# Side-chain swaps in a nanobody against a response regulatory domain

The starting design is a 116-residue nanobody modelled against a response regulatory domain-containing protein from Planctomycetota. Every structure and binding outcome described here is computed, not measured.

Target sequence: MPSARILIVEDERQIVDTLRDLFEQNGYETEVALNKQVAVTILQERKMDLAIISTMVQEIPGVEILHEVRKIIPNIPIIVMSNQKSKRLELSFLKAGANIFVVKPLESIFILRTIENLLKACLTPSVTKKTRAYSKNKK

Starting nanobody: EVQLVESGGGLVQPGRSLTLSCAASGFTFSRYAFGWYRQAPGKQRELVAAQYSRLIYAADSVKGRFTISRDNAKNSIYLQMNSLRPEDTALYYCAAFNMSTNDFTWGQGTQVTVSS

Computed backbone of the complex, before any changes:
Amino acid sequence: MPSARILIVEDERQIVDTLRDLFEQNGYETEVALNKQVAVTILQERKMDLAIISTMVQEIPGVEILHEVRKIIPNIPIIVMSNQKSKRLELSFLKAGANIFVVKPLESIFILRTIENLLKACLTPSVTKKTRAYSKNKK
Amino acid sequence: EVQLVESGGGLVQPGRSLTLSCAASGFTFSRYAFGWYRQAPGKQRELVAAQYSRLIYAADSVKGRFTISRDNAKNSIYLQMNSLRPEDTALYYCAAFNMSTNDFTWGQGTQVTVSS
Repeated sequence: MPSARILIVEDERQIVDTLRDLFEQNGYETEVALNKQVAVTILQERKMDLAIISTMVQEIPGVEILHEVRKIIPNIPIIVMSNQKSKRLELSFLKAGANIFVVKPLESIFILRTIENLLKACLTPSVTKKTRAYSKNKK
Repeated sequence: EVQLVESGGGLVQPGRSLTLSCAASGFTFSRYAFGWYRQAPGKQRELVAAQYSRLIYAADSVKGRFTISRDNAKNSIYLQMNSLRPEDTALYYCAAFNMSTNDFTWGQGTQVTVSS
């Protein structure tokens, strides 16, 4: 069975190298995009199973990259990585279509568990996914 | 319209294997995530294994023993259950989750009983 392939969209080389090594050691294949244009090219040429996108990549907001990813593969799971612990930023990305928002630095066990939790969350009969954080009042 | 029909349940001795099948119709498989769930008497339904594209999940209680797979040509999803234990006794359900609409479709369930 072919390995799942993860797209990493991040321009900080140390983070890219750490994630690539971690994922490949754990049976994933990886593709790396240091900017938006490379990410779009990869998505048009190769099947990706999951994308990890930084909130800012070479001064391009990650939300723009997320929108391009969704245009090409509408249902791909997306993890967003942030340097900032900000609930406003988190809600903004979740509203834009990210599935999970994580704050750097990324501990190895947490990121691998996040991938598992992503699939588990999609397949739990979760009314929060359906009814969701849409309502500013509470819902 | 998506329909799911499970089969392959039965009575087996501990340590034996079973393969559950879930026949799917009305699908474009690329839009769906698939899961096998189980519900034992008096317990809540729990997800035991899931697959979306090439991503796979298995619950800790079944890792190494249960394997989800699919055959796109047959529109079928499988759960291979090895090294069965009495605590695996449950009604097993196949479910499909539409990643576009966030809707679930459930099968009727197939009973697995692991007993001497």

Residues are numbered sequentially along each chain, without an antibody numbering scheme.

The nanobody sits against a target helix carrying Leu119, Lys120, Cys122 and Leu123, which it covers with its own Ala33, Leu47, Ala50, Tyr57, Phe97 and Phe104. Its second binding loop, CDR2, also reaches the target's N-terminus and the loop around Asp49, while CDR2 and CDR3 both meet target Asn75. Each mutant is made from the best design so far, called the baseline, and compared with it.

## R54L/N102D

Binder Arg54 lies along target Pro2, Ser3 and Ala4, forms a salt bridge with Asp49 and hydrogen-bonds to the Lys47 backbone. Binder Asn102 only grazes target Lys129 and Lys130.

In the predictions, the R54L/N102D mutant looks like a worse binder than the baseline. It cannot be placed reliably on the target. Leucine cannot form arginine's salt bridge, which is a plausible cost, although the two swaps are not separated.

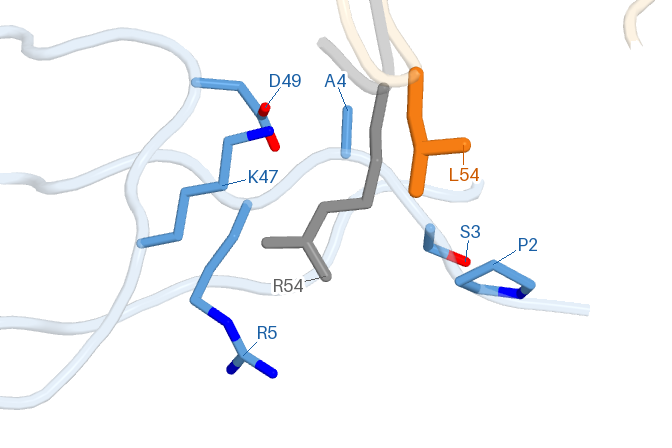
R54L beside target Pro2, Ser3, Ala4, Lys47 and Asp49, with the old side chain gray, the new one orange and target residues blue. Dashes in these pictures mark polar contacts in a single prediction; a bond that most other predictions lack is treated as absent in the text.

## F34M/Q51I/F104P

Binder Phe104 rests against target Leu123 and Pro125. Binder Phe34 and Gln51 have only marginal contacts, both including target Leu123.

In simulations of the complex, this mutant is predicted to bind less favorably than the baseline. Its position is uncertain. Proline removes an aromatic surface and restricts the CDR3 backbone, which may weaken the cover over target Leu123.

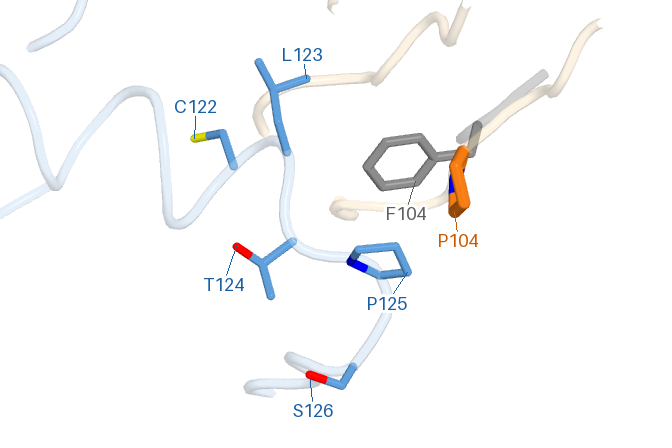
F104P with target residues Cys122 through Ser126.

## A50D/S53N/F97M

Binder Ala50 touches target Leu119 and Leu123, Ser53 hydrogen-bonds to target Asp49, and Phe97 lies against target Cys122 and Leu123.

With these swaps, the predicted association seems to deteriorate. No dependable structure emerges, but A50D is a reasonable suspect: a carboxylate pressed against two leucines would give up water without gaining a polar partner.

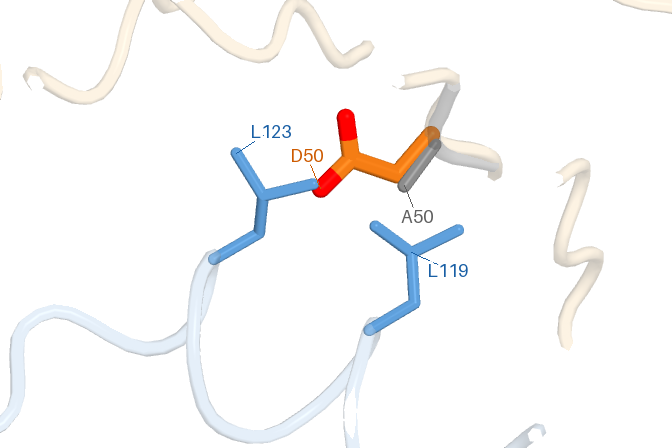
A50D, overlaid on the baseline pose, with target Leu119 and Leu123.

## A33S/L55Q/F104H

Binder Ala33 and Phe104 both contact target Leu123, while binder Leu55 nestles against target Asp49 and Leu50.

When A33S/L55Q/F104H is introduced into the baseline, predicted binding declines. The new contacts are unresolved. All three swaps add polarity at packing positions, so any of them could make burial less favorable.

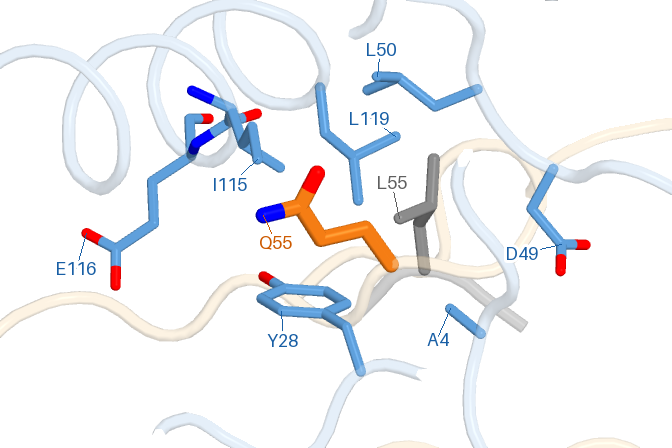
L55Q, overlaid on the baseline pose, near target Asp49, Leu50 and Leu119.

## G35A/T101E/D103N

Binder Asp103 forms a salt bridge with target Lys130, which binder Thr101 just brushes. Binder Gly35 has slight contact with target Leu123.

As modelled, this mutant looks like a worse binder than the baseline. Its placement is unclear, and so is the cause. Asparagine removes a charge but glutamate adds one nearby, and the extra methyl group at position 35 could also matter.

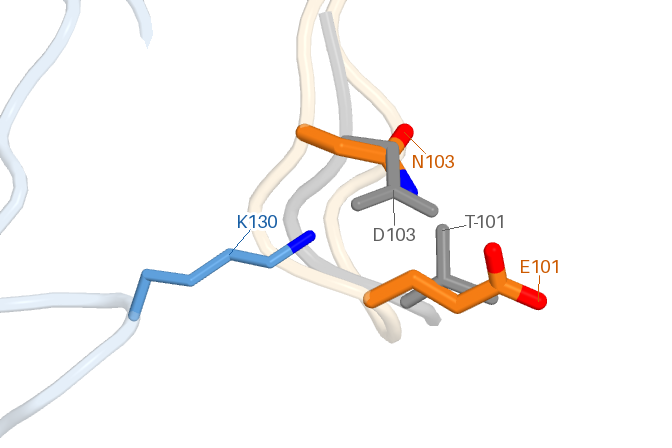
D103N and T101E, overlaid on the baseline pose, with target Lys130.

## I56D/F104L

Binder Ile56 lightly touches target Leu119, and binder Phe104 covers target Leu123 and Pro125.

The I56D/F104L mutant is predicted to bind less favorably than the baseline, which is still the starting design. The complex is poorly defined. Either a charge near the target's leucine or a smaller side chain at binder position 104 might be responsible.

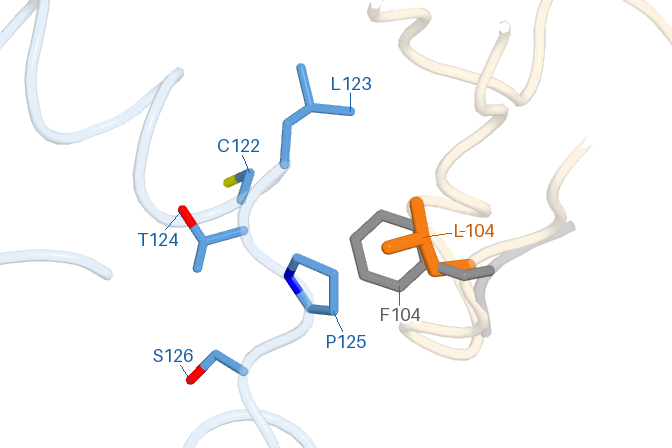
F104L, overlaid on the baseline pose, near target Leu123 and Pro125.

## I56L/N102S

Both binder residues are peripheral: Ile56 skims target Leu119, and Asn102 skims target Lys129 and Lys130.

With I56L/N102S, the modelled association seems to improve, and this mutant becomes the baseline. Leu56 lightly touches target Glu116 and Leu119, while Ser102 has no lasting contact. The nanobody shifts, bringing its Tyr52 against target Leu119 but losing some contacts, including that of its Trp106 with target Pro125. The benefit may lie in this reseating, since the swapped residues' own contacts explain little.

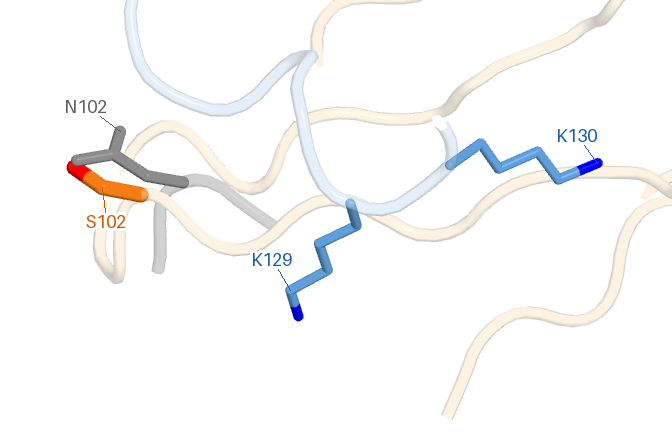
N102S with target Lys129 and Lys130.

## S53W/L55M/S100N

In the new baseline, binder Ser53 hydrogen-bonds to target Lys47 and Asp49, and Ser100 to target Asn75. Binder Leu55 fits against target Asp49, Leu50 and Leu119.

When these swaps are introduced, predicted binding declines sharply. No trustworthy arrangement is found. Tryptophan probably cannot reproduce the close hydrogen bonds of a small serine, though the other swaps may contribute.

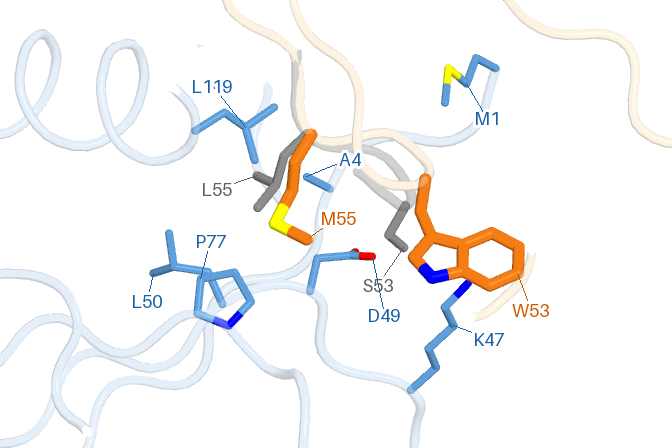
L55M and S53W, overlaid on the baseline pose, near target Lys47, Asp49, Leu50 and Leu119.

## Y52R/S53E

Binder Tyr52 lies against target Asn75, Pro77 and Leu119 and hydrogen-bonds to the Asn75 backbone. Its neighbor Ser53 bonds to target Lys47 and Asp49.

The Y52R/S53E mutant looks like a far worse binder than the baseline in the predictions. Its geometry is uncertain, but chemistry suggests two penalties: arginine replaces a well-seated ring with a flexible charged chain, and glutamate brings a like charge toward target Asp49.

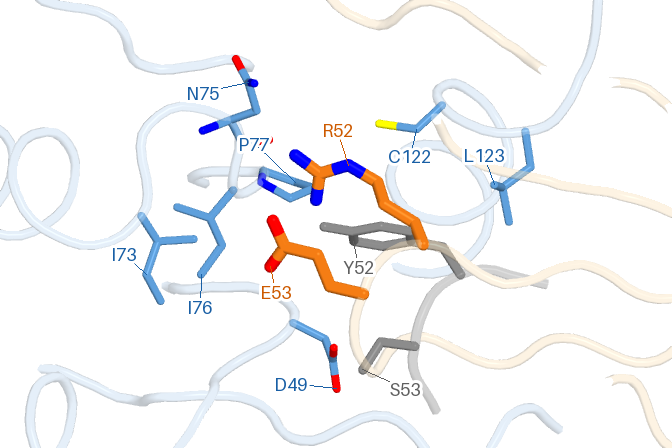
Y52R and S53E near target Asp49, Asn75, Ile76 and Pro77.

## Y52Q/L55I

Binder Tyr52 and Leu55 both touch target Leu119, linking it to the target's Asn75 and Asp49 loops, respectively.

From the simulations, this mutant is expected to bind far less favorably than the baseline. Its contacts cannot be assigned. Glutamine lacks tyrosine's broad ring, and isoleucine branches closer to the backbone than leucine, so either could spoil the fit.

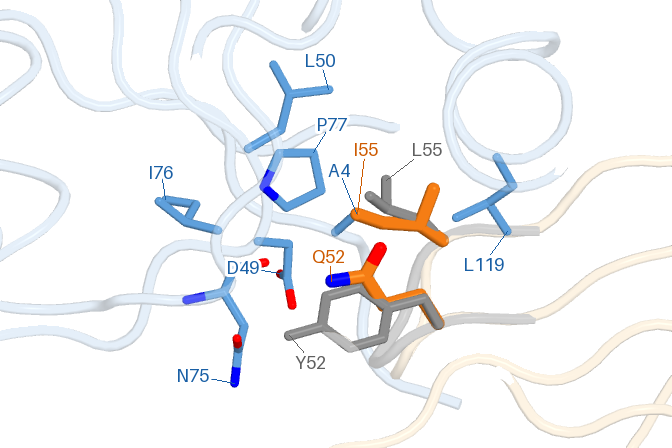
L55I and Y52Q, overlaid on the baseline pose, near target Asp49, Leu50, Asn75, Pro77 and Leu119.

## S30N/L55Y

Binder Ser30 makes no consistent contact with the target, whereas Leu55 sits among target Asp49, Leu50 and Leu119.

With S30N/L55Y, the computed association seems to deteriorate greatly. The mutant has no well-defined placement. L55Y is the likelier cause because it alters a contact residue, and tyrosine may be too large for the space.

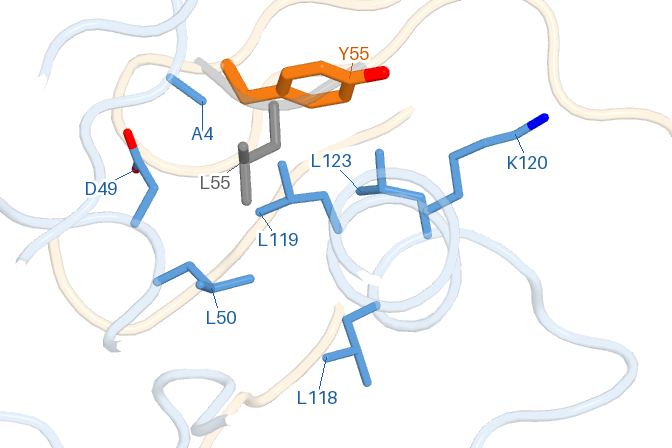
L55Y near target Ala4, Asp49, Leu50 and Leu119.

## L55M/F97W

Binder Leu55 spans from target Asp49 and Leu50 to Leu119, and binder Phe97 rests on target Leu123.

When L55M/F97W is introduced into the baseline, predicted binding falls steeply. The bound arrangement remains unresolved. Both replacements are hydrophobic, which suggests that shape matters as well as hydrophobicity in at least one of these positions.

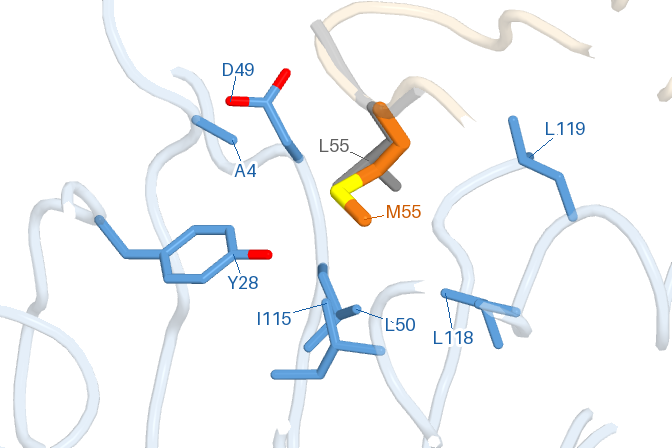
L55M, overlaid on the baseline pose, near target Asp49, Leu50 and Leu119.

## A33I/A58Y

Binder Ala33 offers a single methyl group to target Leu123. Binder Ala58 has no regular partner on the target.

As modelled, the A33I/A58Y mutant looks like a far better binder than the baseline, and both swaps are carried forward. The nanobody shifts, and Ile33 reaches target Leu119 as well as Leu123. The larger side chain plausibly fills space against these leucines, which lie one helical turn apart. Tyr58 makes no lasting contact, but an indirect contribution cannot be excluded.

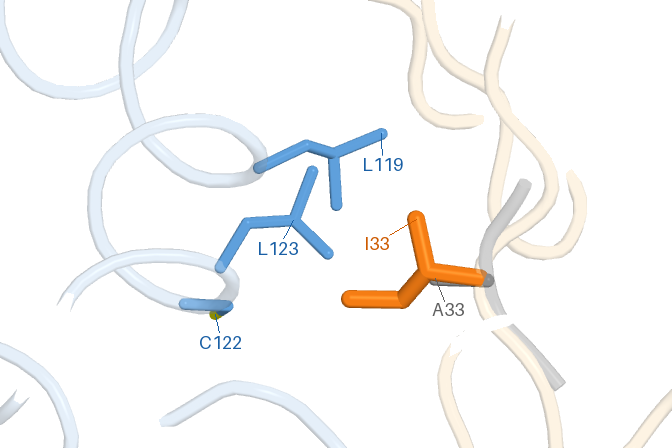
A33I with target Leu119, Cys122 and Leu123.

## F34M/L56W

Binder Phe34 now has no persistent target contact, and Leu56 only brushes target Glu116 and Leu119.

This mutant is predicted to bind more favorably than the baseline and replaces it. Trp56 lies against target Met1, while Met34 stays out of regular contact. The nanobody moves again: its Ile33 gains target Cys122, its Tyr52 gains target Ile76, and its Arg31 backbone hydrogen-bonds to target Asn75. The gain may come from the tryptophan's broad surface, from the reseating, or from both.

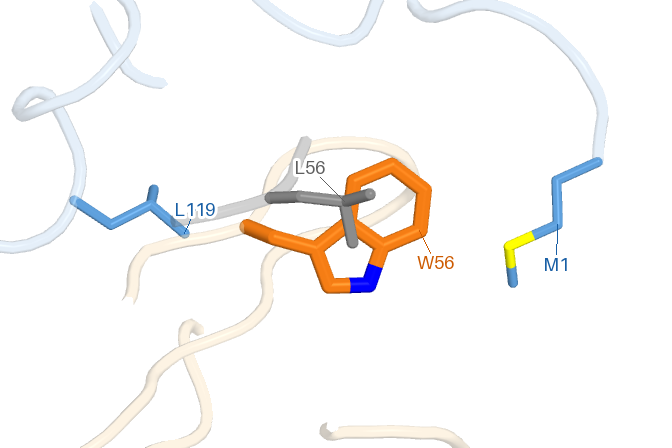
L56W with target Met1 and Leu119.

## R31K/T101S/D103G

Binder Arg31 bonds to target Asn75 through its backbone. In this baseline, neither Thr101 nor Asp103 steadily engages the target.

With R31K/T101S/D103G, the predicted association seems to improve, making this the baseline. Lys31 keeps the backbone hydrogen bond, and Ser101 and Gly103 find no steady partners. The contacts do not explain the improvement.

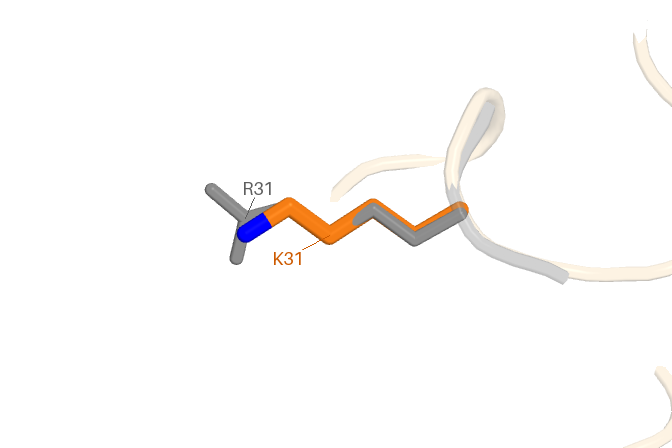
R31K, with no target residue close enough to be drawn.

## R54L/F104M

Binder Arg54 runs along target Pro2 to Ala4, pairs with Asp49 and bonds to the Lys47 backbone, although it lies near the like charge of target Arg5. Binder Phe104 rests on target Leu123.

When R54L/F104M is introduced, predicted binding declines, and the baseline stands. Leu54 retains the packing and its backbone hydrogen bond to target Asp49, but loses the salt bridge and the bond to target Lys47. Met104 only grazes target Leu123. Together these losses probably outweigh any relief of charge repulsion.

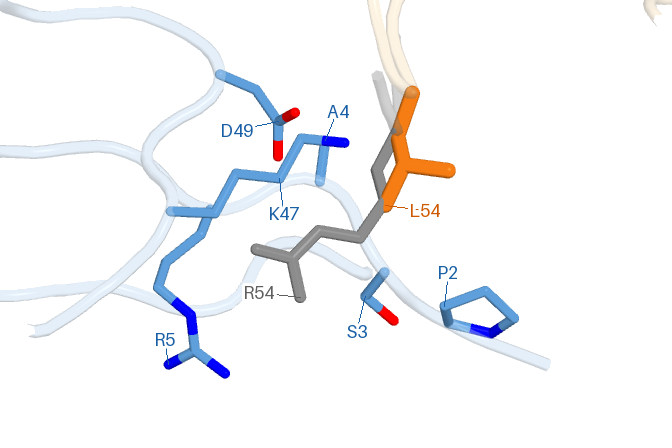
R54L with target Pro2 through Arg5, Lys47 and Asp49.

## The resulting design: R31K/A33I/F34M/I56W/A58Y/T101S/N102S/D103G

The best design overall carries these eight swaps. It is predicted to bind far better than the starting design, and its interface is modelled with confidence.

Final nanobody: EVQLVESGGGLVQPGRSLTLSCAASGFTFSKYIMGWYRQAPGKQRELVAAQYSRLWYYADSVKGRFTISRDNAKNSIYLQMNSLRPEDTALYYCAAFNMSSSGFTWGQGTQVTVSS

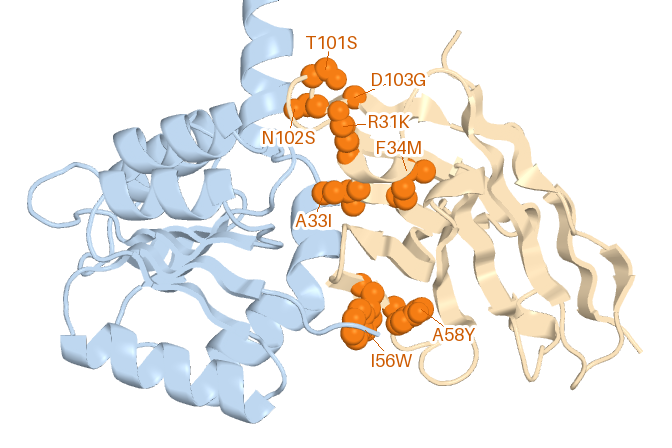
The whole final complex, with the target pale blue, the binder pale orange and the side chains that differ from the start as orange spheres.

## What this target wants from a binder

The predictions favor a close hydrophobic cover over target Leu119, Cys122 and Leu123, supplied by binder Ile33, Leu47, Ala50, Phe97 and Phe104. The highest-ranked designs have a branched aliphatic residue at position 33 and retain both phenylalanines.

In CDR2, the predictions favor an aromatic Tyr52 between the target's Asn75 loop and Leu119, a small hydrogen-bonding Ser53 and a positive Arg54 at target Asp49, and Leu55 against target Leu50. Every mutant altering binder positions 52 to 55 is predicted to be worse, although each contains more than one swap. Position 56 accepts larger hydrophobic groups, with tryptophan reaching target Met1. Around this core, the backbones of binder Lys31 and Met99 hydrogen-bond to target Asn75, and binder Lys63 pairs with target Glu116.

The predictions argue against polar or charged side chains facing the target's leucines, bulk or negative charge at binder position 53, and loss of the ring at 52 or the charge at 54. At position 55, even other hydrophobic residues appear to be poor substitutes for leucine.